The target was a YopX protein domain-containing protein from Schleiferilactobacillus harbinensis, possibly a single domain of the full protein. Its site combined loops bearing aromatic and other nonpolar side chains with short helical and strand segments, and it included both acidic and basic residues. The binder was a helical minibinder of 78 residues. All structures and binding outcomes described here came from computer prediction, not experiment.

Target sequence: MRKIEFRGKDLDTGTSAKDSDWVYGLPRAVWDHGYEINGHQIDPSTLGQFTGLKDSKGAKIFEGDVIEFRMISYLDNVPRTGRVAIEWSNEDAGFVAGSYVLWKLIDQRGTVVIGNIYENMDLLEANHRME

Starting binder: SDSDEELEGLSPDELIEVLAKRVKAEAKGATTSEEADEIVGKQGKKLVRRLKKLGLSWAEIRYFYTEFDDAVEELMAQ

In silico complex, binder last:
């Protein structure tokens, strides 16, 4: 049975979503349209679900994570990496990695979580080749 | 969806054939290896979506994705 787990930024541990600590567990709705995880009030804009998959190094992959993976070079022999944020897709009824199926990237592409869109949005800049 | 009526009623092997040919056709317009790789990924997502609708298990979906990869590799090498 796949574990159900969420995370969210703790509103009491920083000055912004970028600086706040993550808390992990099951969200509970609270009276004022907010959410708590393990008694910590969280920033609801940062609430993310565990995808049920771990990256190639064993780290859990959550919604909003940024992953890096090896791309296949069909047109030349230049090594390249891709980066995408993990999102829920209604069309695919599951978590997706941009144009890719997530479990497939993990299987064959050396996929690693390198950050997330709340702390590290700049990682998604598409103007560099990585070696 | 209605935009993918060509895929309706196809078996897994027929899906692979159609989608791998779409990869080859679309990749002719790709100007970078990143663009070509993303095209392969997009058609692979469509394959998985259709195999789920057919009720296949996760193990069967992985098997047919491997067959799709092989078909793409063969067509792109031509």
């Amino acid at each position: 049975m796949r574990k159900i787990e969420f995370r969210g930024k703790d509103l009491d541990t920083g000055t912004s979503a970028k600086d706040s600590d993550w808390v992990y567990g099951l969200p509970r709705a609270v009276w004022d349209h907010g959410y708590e995880i393990n008694g910590h009030q969280i920033d609801p804009s940062t609430l993310g679900q565990f995808t049920g998959l771990k990256d190639s190094k064993g780290a859990k992959i959550f919604e909003g994570d940024v992953i890096e993976f090896r791309m296949i070079s069909y047109l030349d022999n230049v090594p390249r990496t891709g980066r995408v944020a993990i999102e829920w897709s209604n069309e695919d009824a599951g978590f997706v990695a941009g144009s890719y199926v997530l479990w497939k990237l993990i299987d064959q592409r050396g996929t690693v979580v390198i950050g997330n869109i709340y702390e590290n949005m700049d990682l998604l800049e598409a103007n560099h080749r990585m070696e | 969806s209605d935009s993918d009526e060509e895929l309706e009623g196809l078996s897994p092997d027929e899906l692979i054939e159609v989608l791998a040919k779409r990869v080859k056709a679309e990749a002719k317009g790709a100007t970078t290896s990143e663009e070509a790789d993303e095209i392969v990924g997009k058609q692979g997502k469509k394959l998985v979506r259709r195999l789920k609708k057919l009720g296949l298990s996760w193990a069967e979906i992985r098997y047919f994705y491997t067959e799709f990869d092989d078909a793409v590799e063969e067509l792109m090498a031509q």

The binder's third helix ran along the target's loop from Met71 to Asp76, past Ser99, Tyr100 and Val101, and on to Glu91 and Asp92. Its fourth helix faced the target's Trp103, Lys104 and Asp107. Each design was built on and compared with the template, meaning the best binder so far. Replacements always refer to the binder, and the residues they contact belong to the target.

The first design carried Glu38Gln, in the third helix, where the glutamate rested against Tyr100. The replacement was predicted to weaken binding. Glutamine kept that contact, but the binder's Ser33 lost a hydrogen bond to the Asp76 backbone and its Glu34 no longer packed against Arg80. The local contacts offered no clear reason for these shifts.

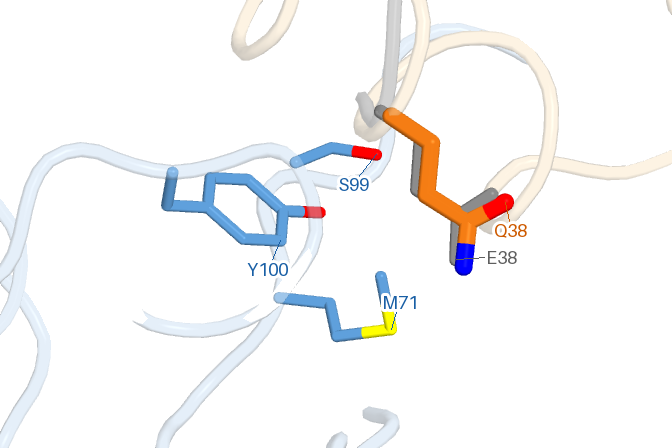
Glu38Gln is shown near Met71, Ser99 and Tyr100, with the old side chain in gray, the new one in orange and target residues in blue. The close-ups each come from a single predicted structure, whose polar contacts are dashed; the discussion ignores those that don't recur across predictions.

Gly41Arg put a long side chain on the same helix, at a glycine that only grazed Ser99 and Tyr100. Predicted affinity fell sharply, and no reliable bound arrangement emerged. The helix probably passed too close to the target here to leave room for arginine.

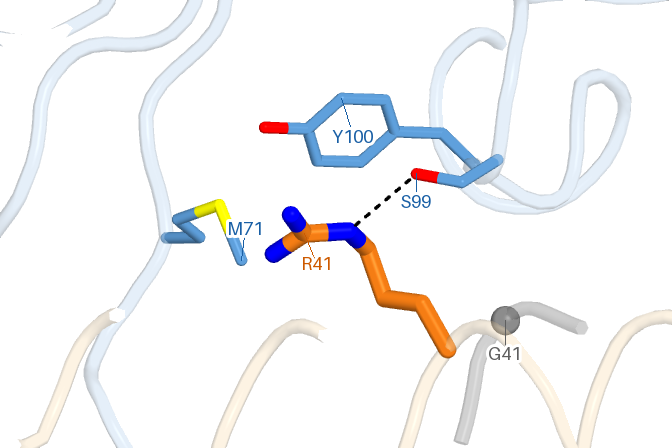
Gly41Arg is shown with the target's Met71, Ser99 and Tyr100.

Glu34Gly removed a side chain that lay against Met71 and Arg80 and formed a salt bridge with the latter. The result was a large predicted loss, with the binder's placement left uncertain. Glycine could supply neither packing nor charge, and its flexibility may also have loosened the start of the third helix.

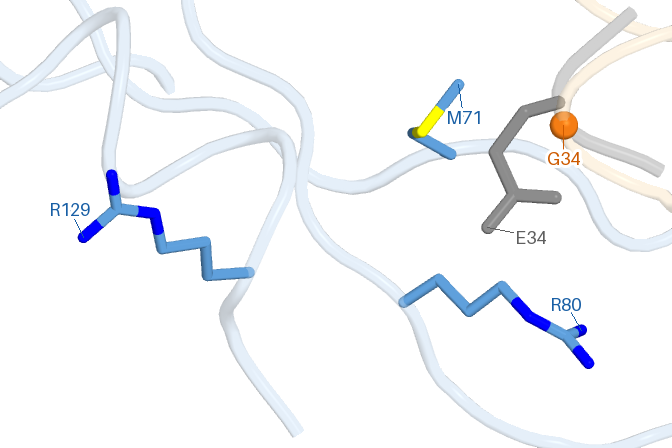
Glu34Gly appears beside Met71, Arg80 and Arg129 of the target.

Further along that helix, Val48Leu enlarged a nonpolar residue that touched Val101. This was expected to hurt binding badly, and the complex could not be modelled with confidence. Leucine reaches further than valine and branches at a different atom, so it may have fitted poorly in a snug space.

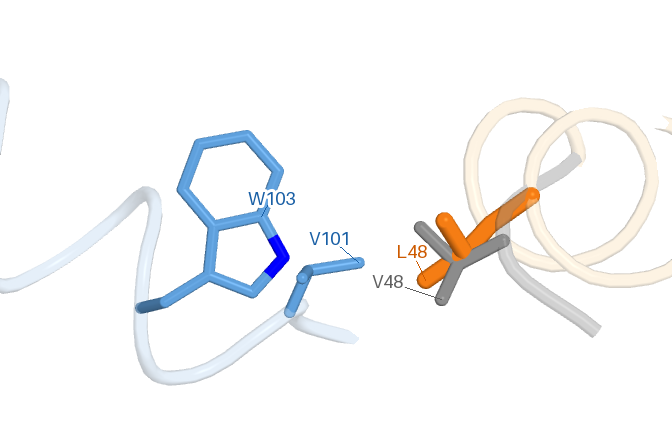
Val48Leu is drawn with the target's Val101 and Trp103.

Lys45His altered a central residue of the third helix. The lysine paired with Asp92, donated a hydrogen bond to the Gly98 backbone and lay across Val96, Ser99, Tyr100 and Val101. The modelled interaction became much weaker, with no dependable binding position. Histidine, shorter and mostly uncharged at neutral pH, probably could not span the nonpolar surface and deliver a positive charge to Asp92.

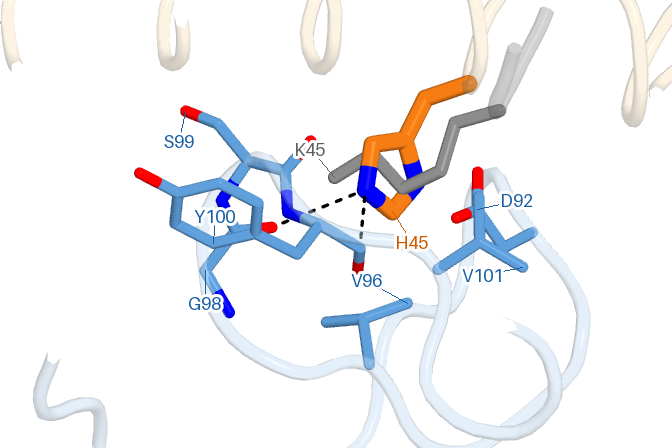
Lys45His is shown among Asp92, Val96, Gly98, Ser99, Tyr100 and Val101.

In the fourth helix, Tyr65Phe removed the hydroxyl from a ring that leaned on Trp103 and Lys104. Predicted affinity dropped steeply, and the binder had no well-defined place on the target. The contacts did not explain this, since the tyrosine made no evident hydrogen bond across the interface.

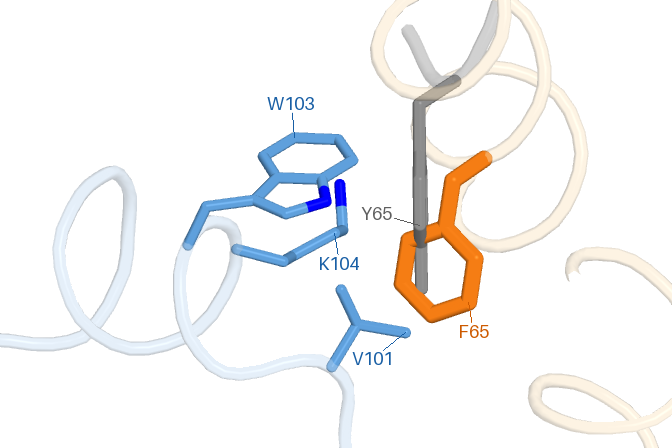
Tyr65Phe is shown next to the target's Val101, Trp103 and Lys104.

Ile61Pro changed a residue in the same helix that just brushed Trp103. It was predicted to weaken binding greatly and gave no trustworthy complex. Proline lacks the backbone NH needed for helical hydrogen bonding, so it likely distorted the helix facing that tryptophan.

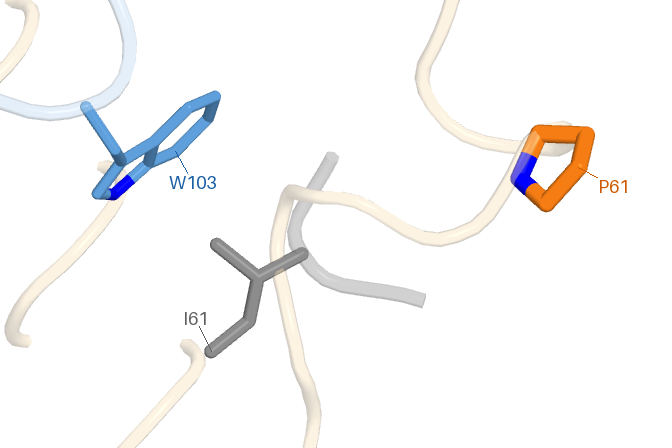
Ile61Pro is overlaid on the template's bound position, beside Trp103.

Thr32Val lay in the loop just before the third helix, where the threonine had only glancing contact with Leu75. A large predicted loss followed, and the mode of binding was unresolved. Valine has a similar shape but no hydroxyl. Threonine often caps the start of a helix by hydrogen bonding to its backbone, so the cause may have been within the binder.

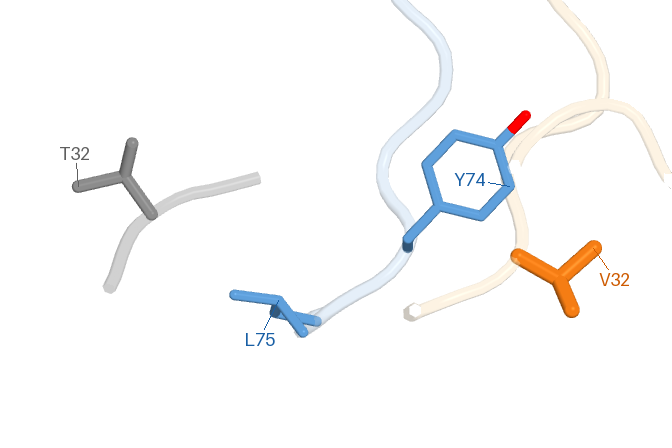
Thr32Val is superimposed on the template's position near Tyr74 and Leu75.

Lys42Trp changed a third-helix residue whose link to the target was a backbone-to-backbone hydrogen bond with Ser99. The modelled interaction weakened markedly. That bond survived, but the ring gained no contact, and the binder's Lys52 lost its hydrogen bond to the Asp92 backbone. Added bulk or lost charge may have shifted the helix, although the contacts accounted poorly for so large an effect.

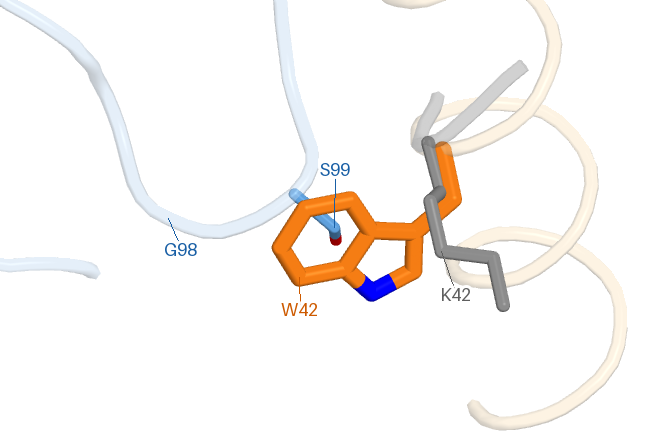
Lys42Trp is drawn alongside the target's Gly98 and Ser99.

Ser33Gln lengthened a residue at the start of the third helix, which nestled against Ser73 and hydrogen bonded to the backbone of Leu75 and Asp76. It was expected to hurt binding severely, and no convincing complex was found. Serine holds its hydroxyl close to the main chain, whereas glutamine probably overshot this closely approaching loop.

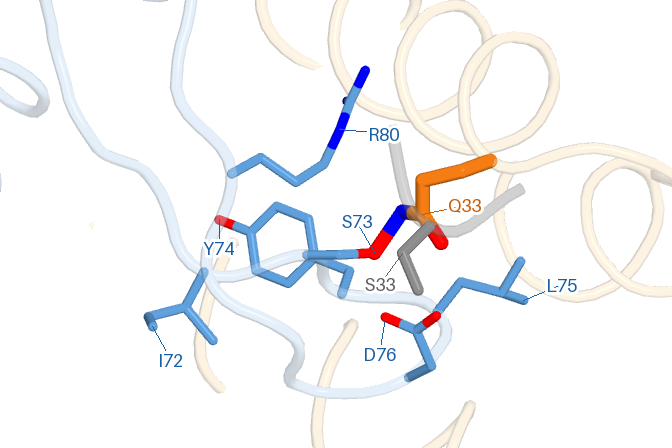
Ser33Gln is shown with Ile72, Ser73, Tyr74, Leu75, Asp76 and Arg80.

Lys45Tyr returned to the lysine that stretched over Val96 and Val101 to reach Asp92 and the Gly98 backbone. Predicted affinity fell a long way, and the binder's orientation became uncertain. Tyrosine offered nonpolar surface but no positive charge. Like histidine, it suggested that a rigid ring was a poor substitute for a flexible, basic chain here.

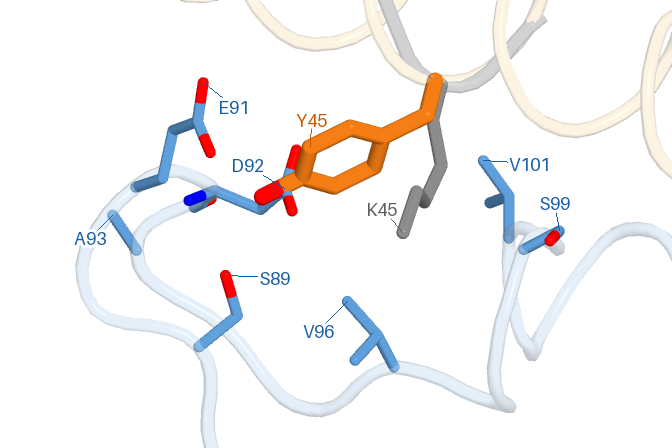
Lys45Tyr is laid onto the template's position, near target residues including Asp92, Val96, Ser99 and Val101.

Asp37Ile changed a third-helix residue surrounded by Met71, Ile72, Tyr74 and Tyr100. The aspartate hydrogen bonded to Tyr100 and the Ile72 backbone and formed a salt bridge with Arg109. The predicted loss was large, and the model settled on no credible complex. Despite the nonpolar neighbours, this pocket seemed to need a polar group, since isoleucine would leave those bonding partners unsatisfied.

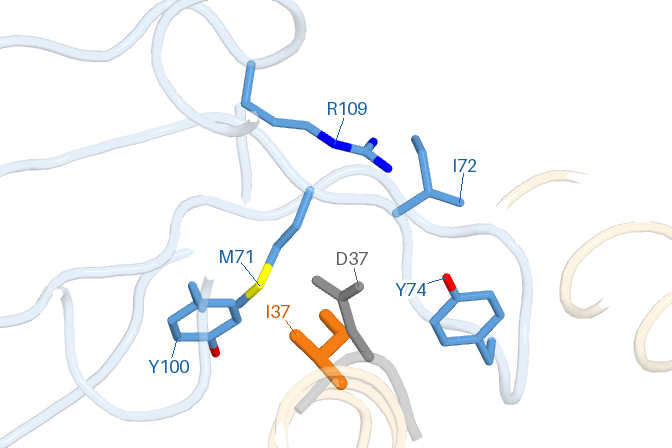
Asp37Ile sits among the target's Met71, Ile72, Tyr74, Tyr100 and Arg109.

Lys45Arg + Thr66Asp changed both the lysine that bridged to Asp92 and a fourth-helix threonine with no persistent target contact. Together they were predicted to strengthen binding, and this design became the template. Arginine kept the salt bridge, the hydrogen bond to Gly98 and the packing on Val96, Ser99 and Tyr100. The new aspartate formed a salt bridge with Lys104, already a partner of the binder's Asp69. Either the arginine's broader charged tip or the added ion pair could have helped, but neither replacement was tested alone.

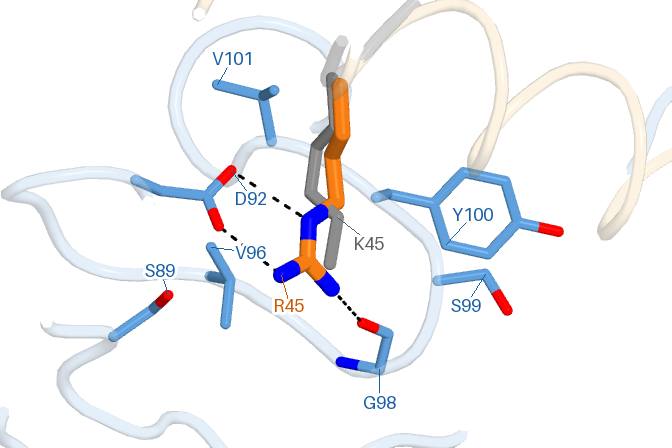
Lys45Arg is shown with target residues including Asp92, Val96, Gly98, Ser99, Tyr100 and Val101.

Ala36Ile enlarged a small third-helix residue that touched Tyr74 and Leu75 in the new template. Predicted affinity rose, and the replacement was carried forward with the previous two. Isoleucine met the same residues, probably filling the space beside them more completely. Elsewhere in the binder, Ser33 gained a hydrogen bond to the Tyr74 backbone and Tyr65 reached Val101, while Ile61 lost contact with Trp103 and Val72 with Tyr74.

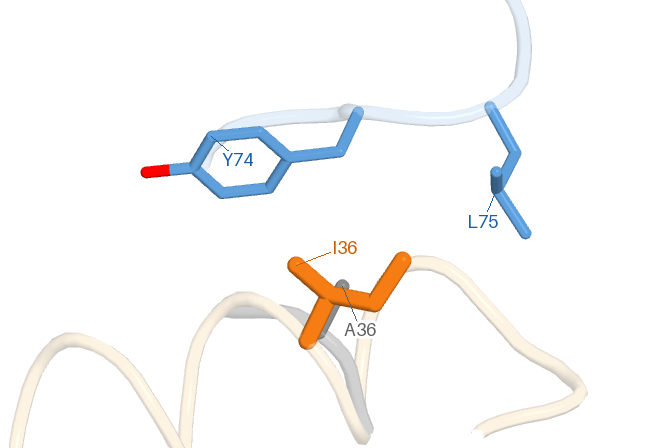
Ala36Ile is shown against the target's Tyr74 and Leu75.

Arg45Glu reversed the charge of the residue that paired with Asp92 and bonded to the Gly98 backbone. The modelled interaction became far weaker, with no reliable placement of the binder. Glutamate would be repelled by Asp92 and could not donate that hydrogen bond. All the variants at this position were thus consistent with a need for a long, positive side chain.

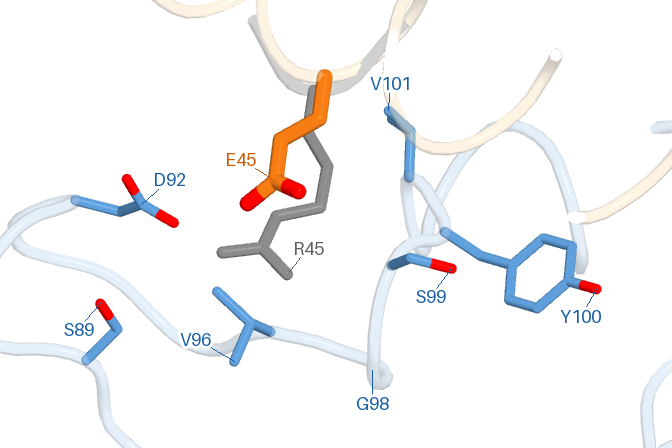
Arg45Glu is drawn among target residues including Asp92, Val96, Gly98, Ser99, Tyr100 and Val101.

Glu38Gln was then tried on the current template, where the glutamate touched both Ser99 and Tyr100. Predicted binding was essentially unchanged, and the template stayed as it was. Glutamine preserved both contacts. Given the earlier predicted loss, its effect seemed to depend on the rest of the binder, and in neither setting did it offer an advantage.

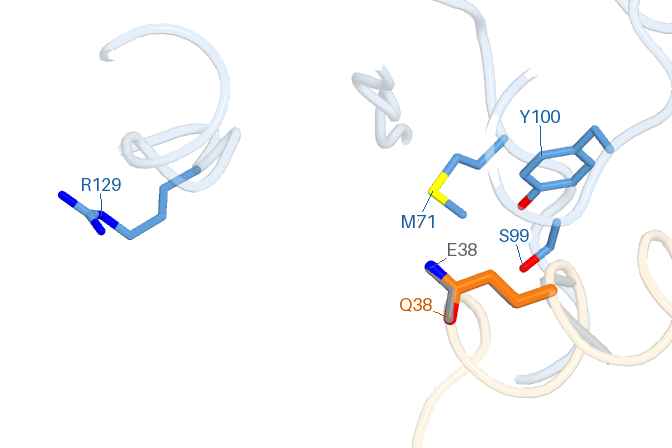
Glu38Gln appears with Met71, Ser99, Tyr100 and Arg129 of the target.

Asp69His changed a fourth-helix residue that formed a salt bridge with Lys104. It was predicted to weaken binding substantially. Histidine touched Lys104 and Tyr74 and hydrogen bonded to the latter, but the salt bridge was gone. The binder's Ser33 exchanged its bonds to the Tyr74 and Leu75 backbone for one to Ser73, its Glu34 left Met71, and its Ser33 and Asp37 engaged Arg80. The new contacts apparently did not make up for the lost ion pair and the disturbed grip on the loop.

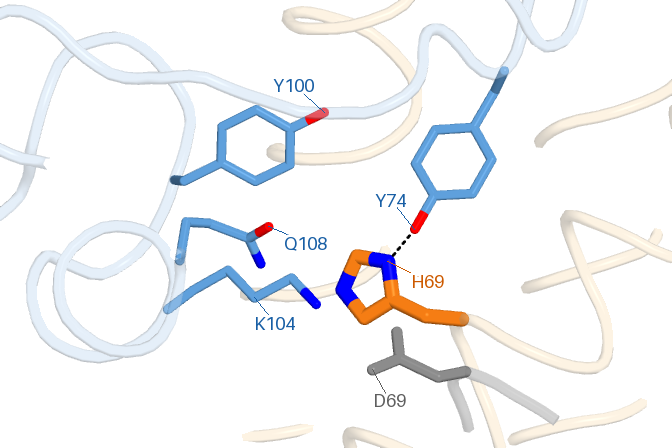
Asp69His is shown near the target's Tyr74, Tyr100, Lys104 and Gln108.

Arg49Tyr altered a third-helix residue that lay against Glu91 and Asp92 and formed salt bridges with both. Predicted affinity fell. Tyrosine only skimmed Glu91, and the binder's Lys52 lost its hydrogen bond to the Asp92 backbone. A neutral ring was probably a poor match for this acidic patch.

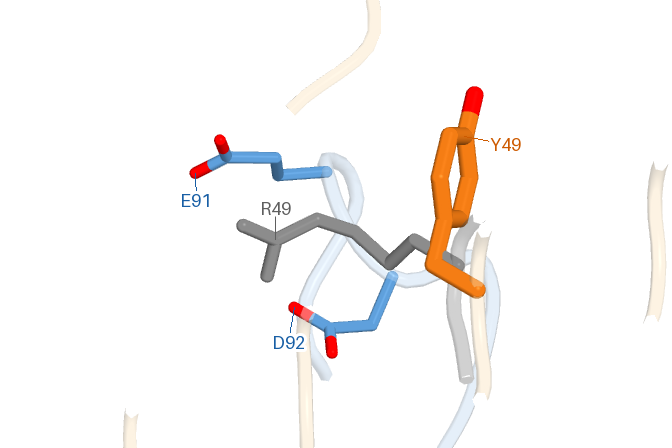
Arg49Tyr is shown beside the target's Glu91 and Asp92.

Ile36Tyr put an aromatic ring in place of the isoleucine lying against Tyr74 and Leu75. The outcome was a large predicted loss. The tyrosine touched Tyr74 but not Leu75. In the binder, Ser33 lost its bond to the Leu75 backbone, Asp37 its packing on Tyr74 and Glu38 its packing on Tyr100, while Met76 gained contact with Tyr74 and Asp2 came near the like-charged Glu91. The space seemed large enough for isoleucine but too tight for tyrosine.

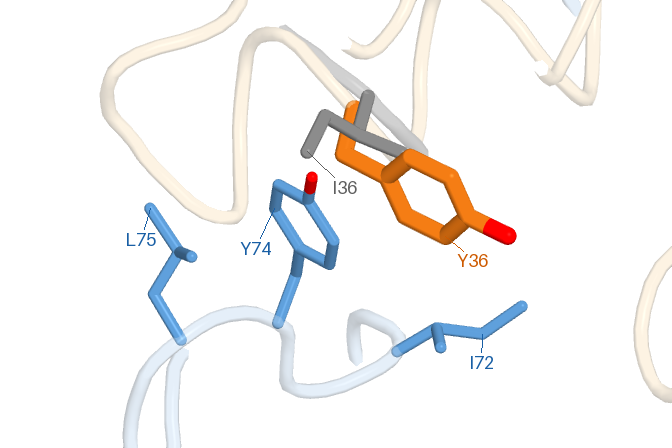
Ile36Tyr is drawn with the target's Ile72, Tyr74 and Leu75.

The best design overall was therefore Ala36Ile + Lys45Arg + Thr66Asp. It was predicted to bind much more strongly than the starting binder, and its interface was modelled with confidence, although its Asp4 lay close to the target's similarly charged Glu91.

Final binder: SDSDEELEGLSPDELIEVLAKRVKAEAKGATTSEEIDEIVGKQGRKLVRRLKKLGLSWAEIRYFYDEFDDAVEELMAQ

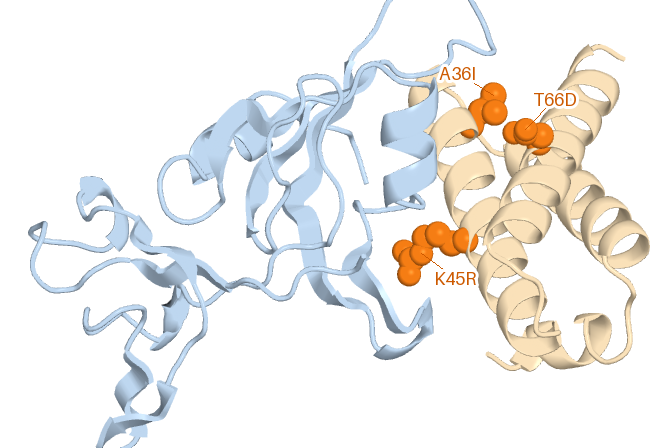
The final complex is shown with the target in pale blue, the binder in pale orange and the side chains that differ from the start as orange spheres.

Against the target's Met71 to Asp76 loop, the predictions favored a small hydrogen-bonding serine at binder position 33, glutamate at 34 and a medium-sized aliphatic residue at 36, with aspartate at 37 to engage Ile72, Tyr100 and Arg109. They favored long, positive side chains at 45 and 49, facing the target's Asp92 and Glu91, along with glycine at 41 and valine at 48. On the fourth helix, the preferred design placed Trp58, Arg62 and Tyr65 against the target's Trp103, with Arg62 also pairing with Asp107. Its aspartates at 66 and 69 faced Lys104, though the contribution of 66 was never isolated.

The predictions disfavored extra bulk at binder positions 33, 41, 42 and 48, a ring at 36, and removal of the charges at 34, 37, 45, 49 and 69. They also went against proline within the fourth helix and the loss of a hydroxyl at 32 or 65. Overall, this target favored a binder that kept its polar network intact, matched each charged patch and added nonpolar volume only where there was room.